The target is HypA, a hydrogenase maturation factor from the Terrabacteria group. Its binding site is a largely helical surface with adjoining loops, and the binder is a 92-residue miniprotein.

Target sequence: MHELSIAKSLIELACGEAEKVDRAVEAVHIKVGAMSGVVPETLVYAYEFVSQGTILEGSRLIIEDVPVTIFCQPCGKLQELSGIQSFACPECGAVSSDLRAGRELEITALEVACAAGDRG

Starting binder: SPSSVTVEAELDGEDEEEDWEEFREAVLEAFEEEGIELDEEDLEIIREVFERVVEAVKENGSYQFSHGSRVAYEDGKLPFHWRFNAPIINNQ

Co-folded model of the target and the binder:
Amino acid sequence: MHELSIAKSLIELACGEAEKVDRAVEAVHIKVGAMSGVVPETLVYAYEFVSQGTILEGSRLIIEDVPVTIFCQPCGKLQELSGIQSFACPECGAVSSDLRAGRELEITALEVACAAGDRG
Amino acid sequence: SPSSVTVEAELDGEDEEEDWEEFREAVLEAFEEEGIELDEEDLEIIREVFERVVEAVKENGSYQFSHGSRVAYEDGKLPFHWRFNAPIINNQ
Repeated sequence: MHELSIAKSLIELACGEAEKVDRAVEAVHIKVGAMSGVVPETLVYAYEFVSQGTILEGSRLIIEDVPVTIFCQPCGKLQELSGIQSFACPECGAVSSDLRAGRELEITALEVACAAGDRG
Repeated sequence: SPSSVTVEAELDGEDEEEDWEEFREAVLEAFEEEGIELDEEDLEIIREVFERVVEAVKENGSYQFSHGSRVAYEDGKLPFHWRFNAPIINNQ
């Protein structure tokens, strides 16, 4: 199952970052591109399962979906696509193989608890 | 479609390999009943989580799952009632 393997990788990376901040992690924020092959709802469940027994247990996984963006050579600019079935520029119809966004699978932030002795 | 898969097993708690083999069979049976195939990599990941939970029980006397159930030794046995959220295979 693809999502269990991805969740394991995310948990390993996030645990490594969590050890640096010396605070409980409340949420992990990630970007998931439309071309990643990942089902977001399934990944949330896989994350919850794999986090059990780690320092991330009980934390939330927050997913930002990233649409496909191509560079359209004839238009000379980036074009965001509404799906993944065609890589044709929505403005001029030219097909592009120059993907500039939509394959993301990366941690973008950790939400951490407020430090006990640092109340402001 | 089910939103979760429940795995129940009553493990001896004295032989780690035998306990994993019994739990592994229970996992495969429960997922097969829902039409879900687990590959070898999935099972390795499930084993890693299983071992962490068992270690926590050995160290702390019990382990509390986020879904509310708890595992602890009862009369020399380790009864597992573990809920898995079923993966969505269909990308619609």

The binder's second helix lies against target Leu4, Ser5, Lys8 and Phe49, its second strand meets target Tyr45 and Phe49, and polar side chains reach the target loop around Gly53. All structures and effects on binding described here come from computational prediction, not experiment. Each design alters the incumbent, the best binder so far.

The first design changes isoleucine 88 to valine, at a loop position that grazes target Thr42. The modeled change appears to impair binding. Valine rests against target Leu4, but its smaller side chain may fill the space less well.

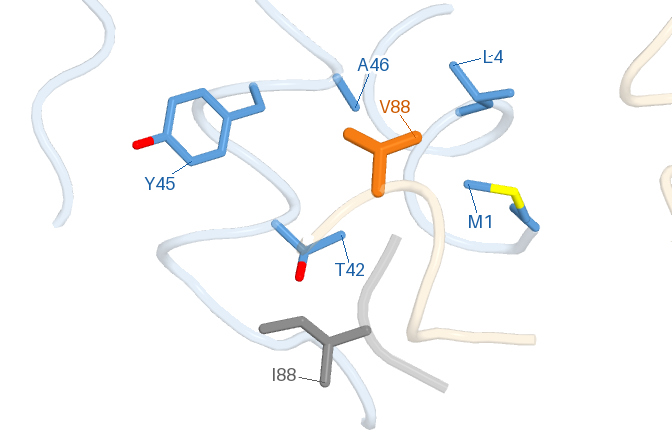
Isoleucine 88 to valine near target Leu4 and Thr42, with the old side chain gray, the new one orange and target residues blue. Throughout, dashed lines are the polar contacts of just the one model drawn; the text goes by what most predictions agree on, which may be fewer bonds.

The second design changes phenylalanine 84 to arginine and asparagine 85 to phenylalanine, strand positions that lie against target Phe49 and Tyr45, respectively. This variant is predicted to engage the target less strongly than the incumbent. The binder shifts, and neither new residue holds a contact. Replacing a ring with a charge beside target Phe49 may be costly, but the pair does not isolate either change.

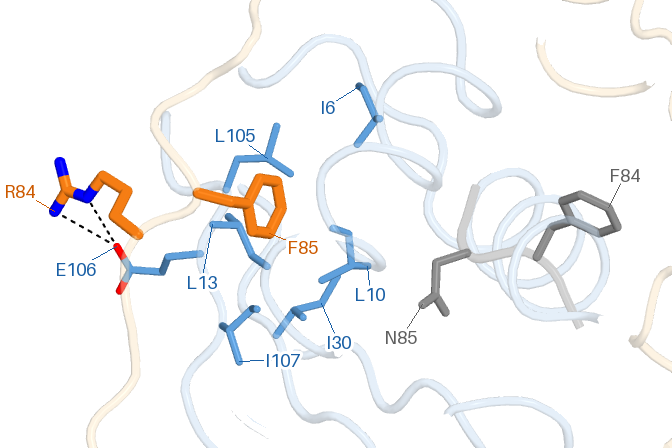
Phenylalanine 84 to arginine and asparagine 85 to phenylalanine, with the old binder overlaid on the new pose, near target Ile6, Leu10 and Ile107.

Next, asparagine 85, beside target Tyr45, changes to glutamate. Introducing it lowers the predicted affinity. The contact survives, so the cost may lie in placing a negative charge against an aromatic ring and near target Glu48.

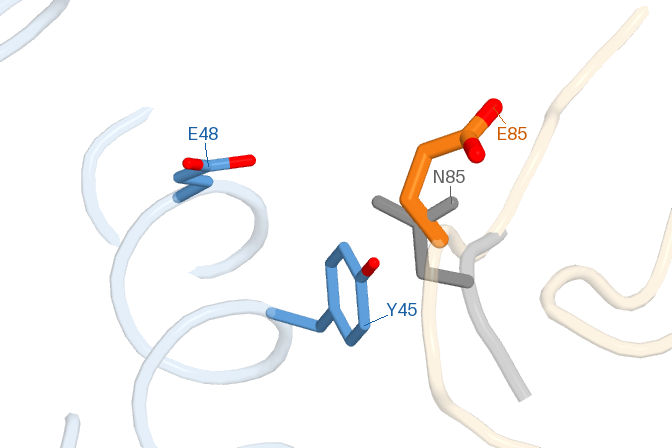
Asparagine 85 to glutamate, with target Tyr45 and Glu48.

Valine 49 to isoleucine and phenylalanine 84 to tyrosine alter two residues that press on target Phe49. If both changes were made, predicted binding would probably be compromised. Both residues keep that partner, while the isoleucine adds target Val50 and the tyrosine adds target Met1 and Tyr45. These extra contacts do not explain the decline.

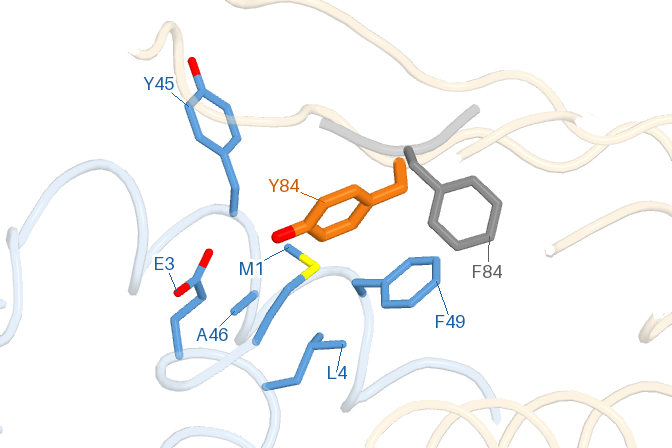
Phenylalanine 84 to tyrosine, with target Met1, Tyr45 and Phe49.

The following design pairs glutamate 16 to leucine with phenylalanine 65 to leucine. The first position has no lasting target contact, and the second brushes target Gln52. The substitutions enhance predicted affinity, and both carry forward in a new incumbent. Neither leucine gains a contact, but binder Ser66 and His67 now hydrogen-bond to target Gln52 and Glu48, respectively, while binder Asp42 releases target Met1. The loop may be settling more favorably, though neither change can take sole credit.

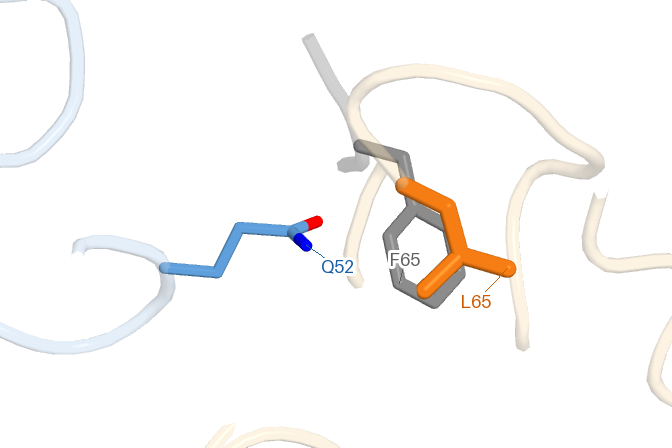
Phenylalanine 65 to leucine, with target Gln52.

Arginine 52 to serine is then combined with asparagine 91 to lysine. The arginine hydrogen-bonds to the backbone of target Val50 and Gln52 and lies across target Gly53 and Thr54, whereas the asparagine only skims target His2 and Glu3. On this prediction, binding would be much weaker. No reliable arrangement of the complex emerges, plausibly because serine is too short to replace the arginine's bonds.

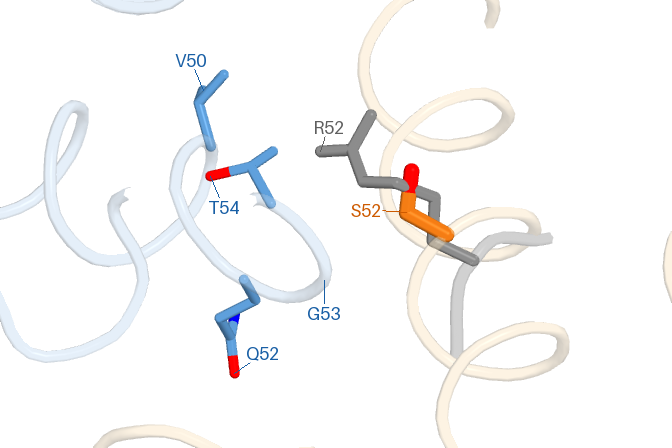
Arginine 52 to serine, with target Val50, Gln52, Gly53 and Thr54.

Another design changes serine 1 to arginine, at a position without stable contacts, and the backbone-binding arginine 52 to glutamine. In the model, this appears to impair binding severely. Binder Arg1 finds no partner, and the glutamine keeps only target Gly53. The lost hydrogen bonds are the likely cause, although binder Glu48 also approaches the like-charged target Glu12.

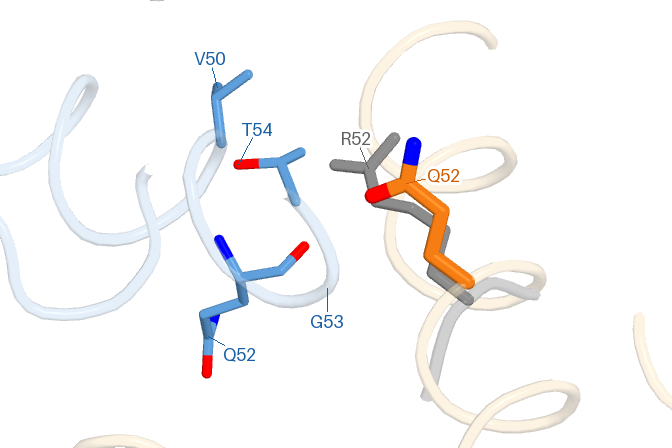
Arginine 52 to glutamine, with target Val50, Gln52, Gly53 and Thr54.

Glutamate 41 to methionine and isoleucine 45 to arginine come next. The glutamate hydrogen-bonds to target Ser5, and the isoleucine nestles against target Leu4, Ser5 and Lys8. The variant is expected to engage the target far less strongly than the incumbent. Its placement is uncertain. Methionine cannot replace the hydrogen bond, and arginine would bring positive charge near target Lys8, so either could be responsible.

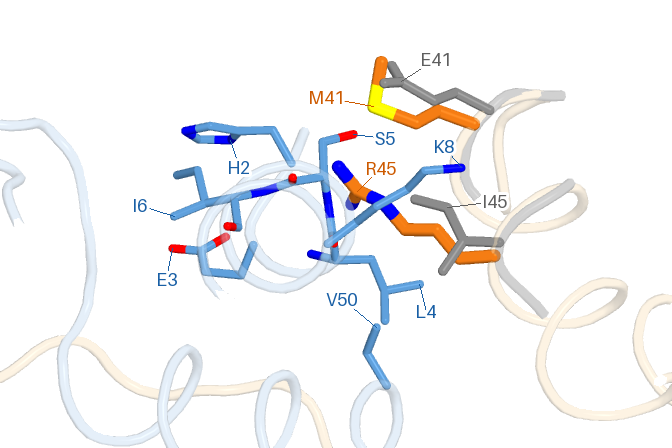
Isoleucine 45 to arginine and glutamate 41 to methionine, overlaid on the earlier pose, near target Leu4, Ser5 and Lys8.

Asparagine 91 to lysine now appears alone, at the fringe of target His2 and Glu3. Introducing it keeps predicted affinity about the same, and the incumbent stays. The lysine leans on target His2. This neutrality suggests that losing binder Arg52 drove the decline in the earlier pairing with serine.

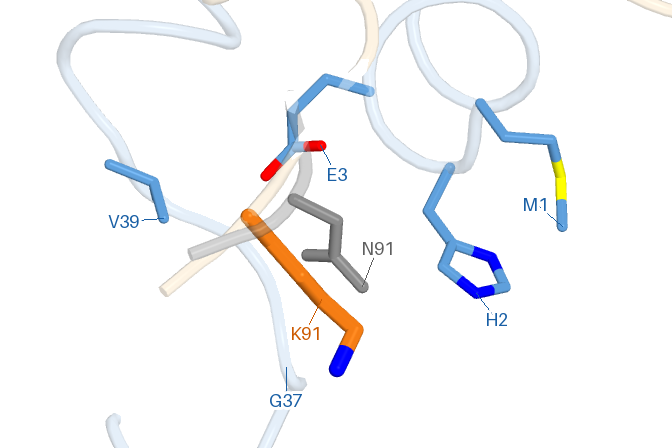
Asparagine 91 to lysine, with target His2 and Glu3.

The peripheral change of asparagine 91 to lysine next accompanies arginine 52 to glutamate, which reverses the charge facing the target backbone at Val50 and Gln52. Predicted binding would probably be badly compromised. The model cannot place the binder with confidence. Glutamate cannot donate hydrogen bonds to backbone carbonyls, making it the likelier cause.

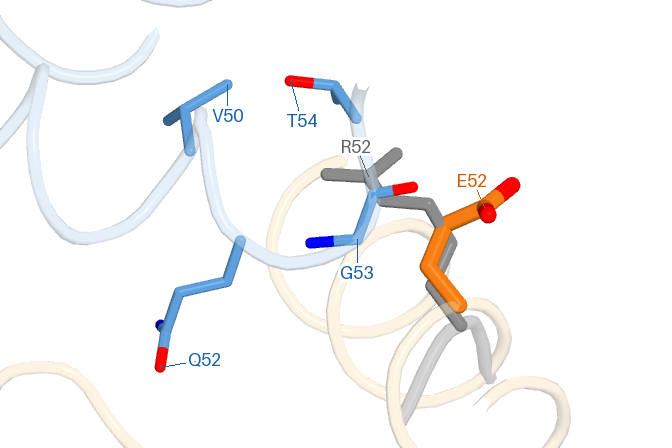
Arginine 52 to glutamate, with target Val50, Gln52, Gly53 and Thr54.

Tyrosine 63 to aspartate replaces a loop residue that hydrogen-bonds to the backbone of target Gly53 and both bonds to and rests on target Glu57. The substitution greatly reduces predicted affinity. Aspartate holds no contact, the binder shifts, and its Ser66 and His67 lose hydrogen bonds. A short acid probably lacks the reach and may be repelled by target Glu57.

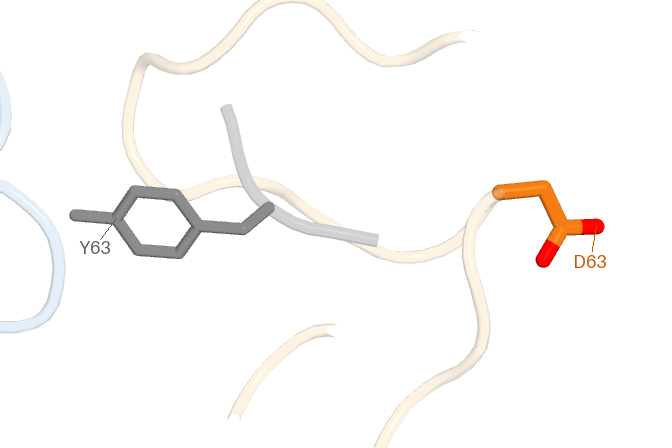
Tyrosine 63 to aspartate, with the old binder overlaid on the new pose and no target residue near enough to draw.

Tryptophan 82, which sits against target Phe49, then changes to leucine. On this prediction, binding would be far weaker. Leucine makes no lasting contact, and binder His67 loses its bond to target Glu48. Hydrophobic character alone seems insufficient without the indole ring's size.

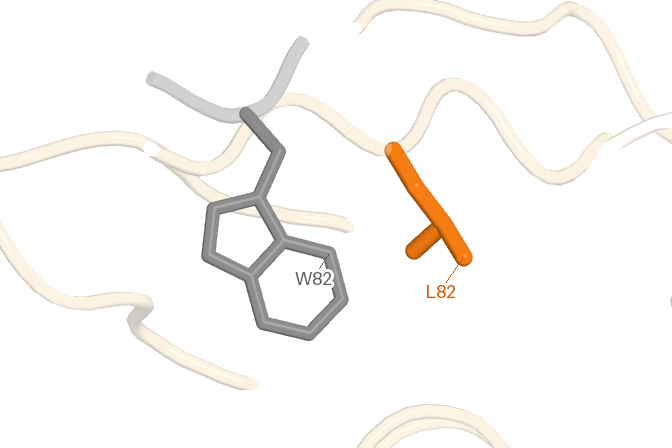
Tryptophan 82 to leucine, with the old binder overlaid on the new pose and no target residue within drawing range.

Tryptophan 82 to serine puts a small polar residue in place of that same partner of target Phe49. The modeled change appears to impair binding greatly. Serine holds no contact, and the binder docks differently, again suggesting a need for a large ring.

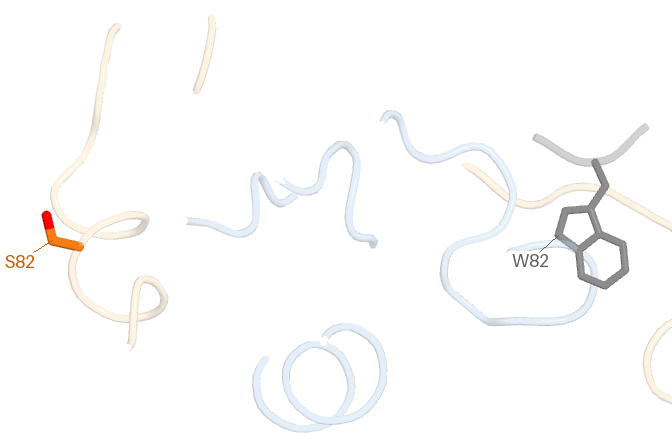
Tryptophan 82 to serine, with the old binder overlaid on the new pose and no target residue close enough to show.

Aspartate 42 to asparagine, beside target Leu4, is paired with arginine 52 to lysine, at the target's Val50 and Gln52 backbone. This variant is predicted to engage the target much less strongly than the incumbent. The binder shifts, and asparagine gains hydrogen bonds to target Met1 and Ser5, but lysine keeps only target Gly53. Although the changes are not separated, positive charge seems a poor substitute for arginine's branched hydrogen-bonding group.

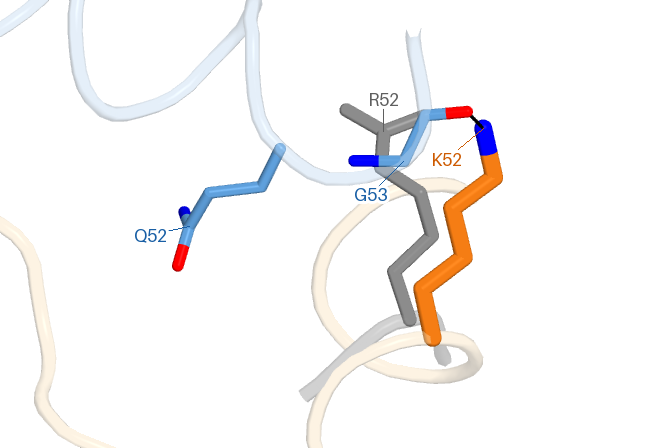
Arginine 52 to lysine, with the old binder overlaid on the new pose, near target Gln52 and Gly53.

Asparagine 85 to phenylalanine returns alone, at the position beside target Tyr45. Introducing it raises predicted affinity, and it is kept in the new incumbent. The ring contacts both target Thr42 and Tyr45, probably covering this patch better than asparagine or glutamate. This implicates arginine at binder position 84 in the earlier pair's decline, although that design had a different background.

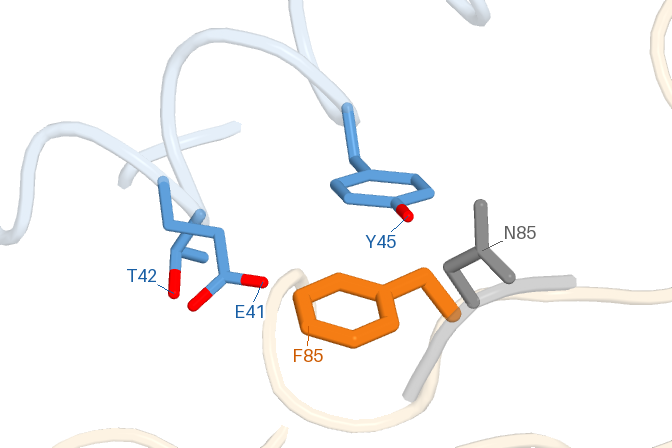
Asparagine 85 to phenylalanine, with target Glu41, Thr42 and Tyr45.

Asparagine 91 to valine changes a residue that now has no persistent target contact. With this change, predicted binding would probably be compromised. Valine also finds no partner. Elsewhere, binder Asp42 trades target His2 for Met1, and binder Phe85 loses target Thr42, so the effect may be indirect.

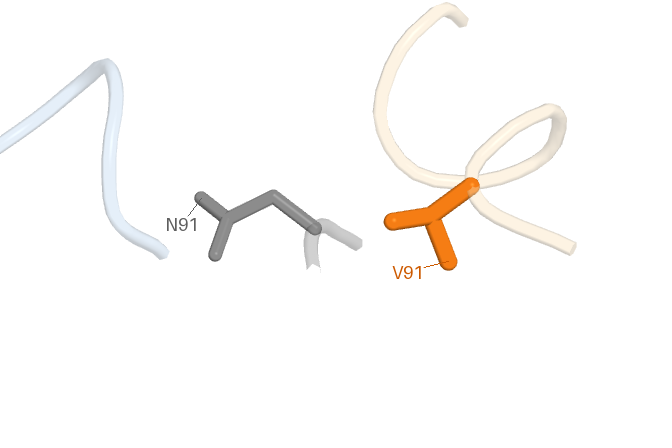
Asparagine 91 to valine, with the old binder overlaid on the new pose and no target residue near enough to draw.

The best design therefore carries glutamate 16 to leucine, phenylalanine 65 to leucine and asparagine 85 to phenylalanine. It is predicted to bind far better than the starting binder, with a confidently modeled interface.

Final binder: SPSSVTVEAELDGEDLEEDWEEFREAVLEAFEEEGIELDEEDLEIIREVFERVVEAVKENGSYQLSHGSRVAYEDGKLPFHWRFFAPIINNQ

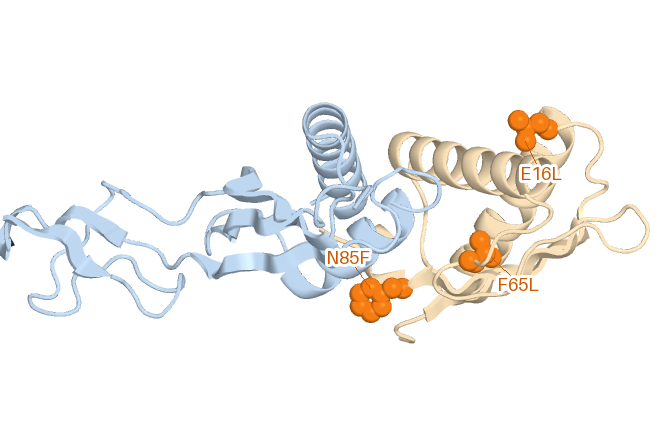
The whole final complex, with the target pale blue, the binder pale orange and side chains that differ from the start as orange spheres.

For this target, the predictions favor a hydrophobic center bordered by specific hydrogen bonds. Target Phe49 is best covered by binder Ile46, Val49, Trp82 and Phe84, with a large ring at position 82. Binder Phe85 and Ile88 extend this nonpolar surface over target Thr42 and Tyr45. Against the target's first helix, the favored design keeps binder Ile45 for packing, Glu41 for a bond to target Ser5, and Glu48 for a salt bridge to target Lys8.

Around target Gly53, the predictions favor the reach and hydrogen-bond donors of binder Arg52 and Tyr63, supported by binder Ser66 and His67 against target Gln52 and Glu48. They disfavor replacing binder Arg52, even with lysine, shrinking binder Trp82 or Ile88, and putting acids at binder positions 63 or 85. Binder position 91 tolerates lysine but appears less suited to valine.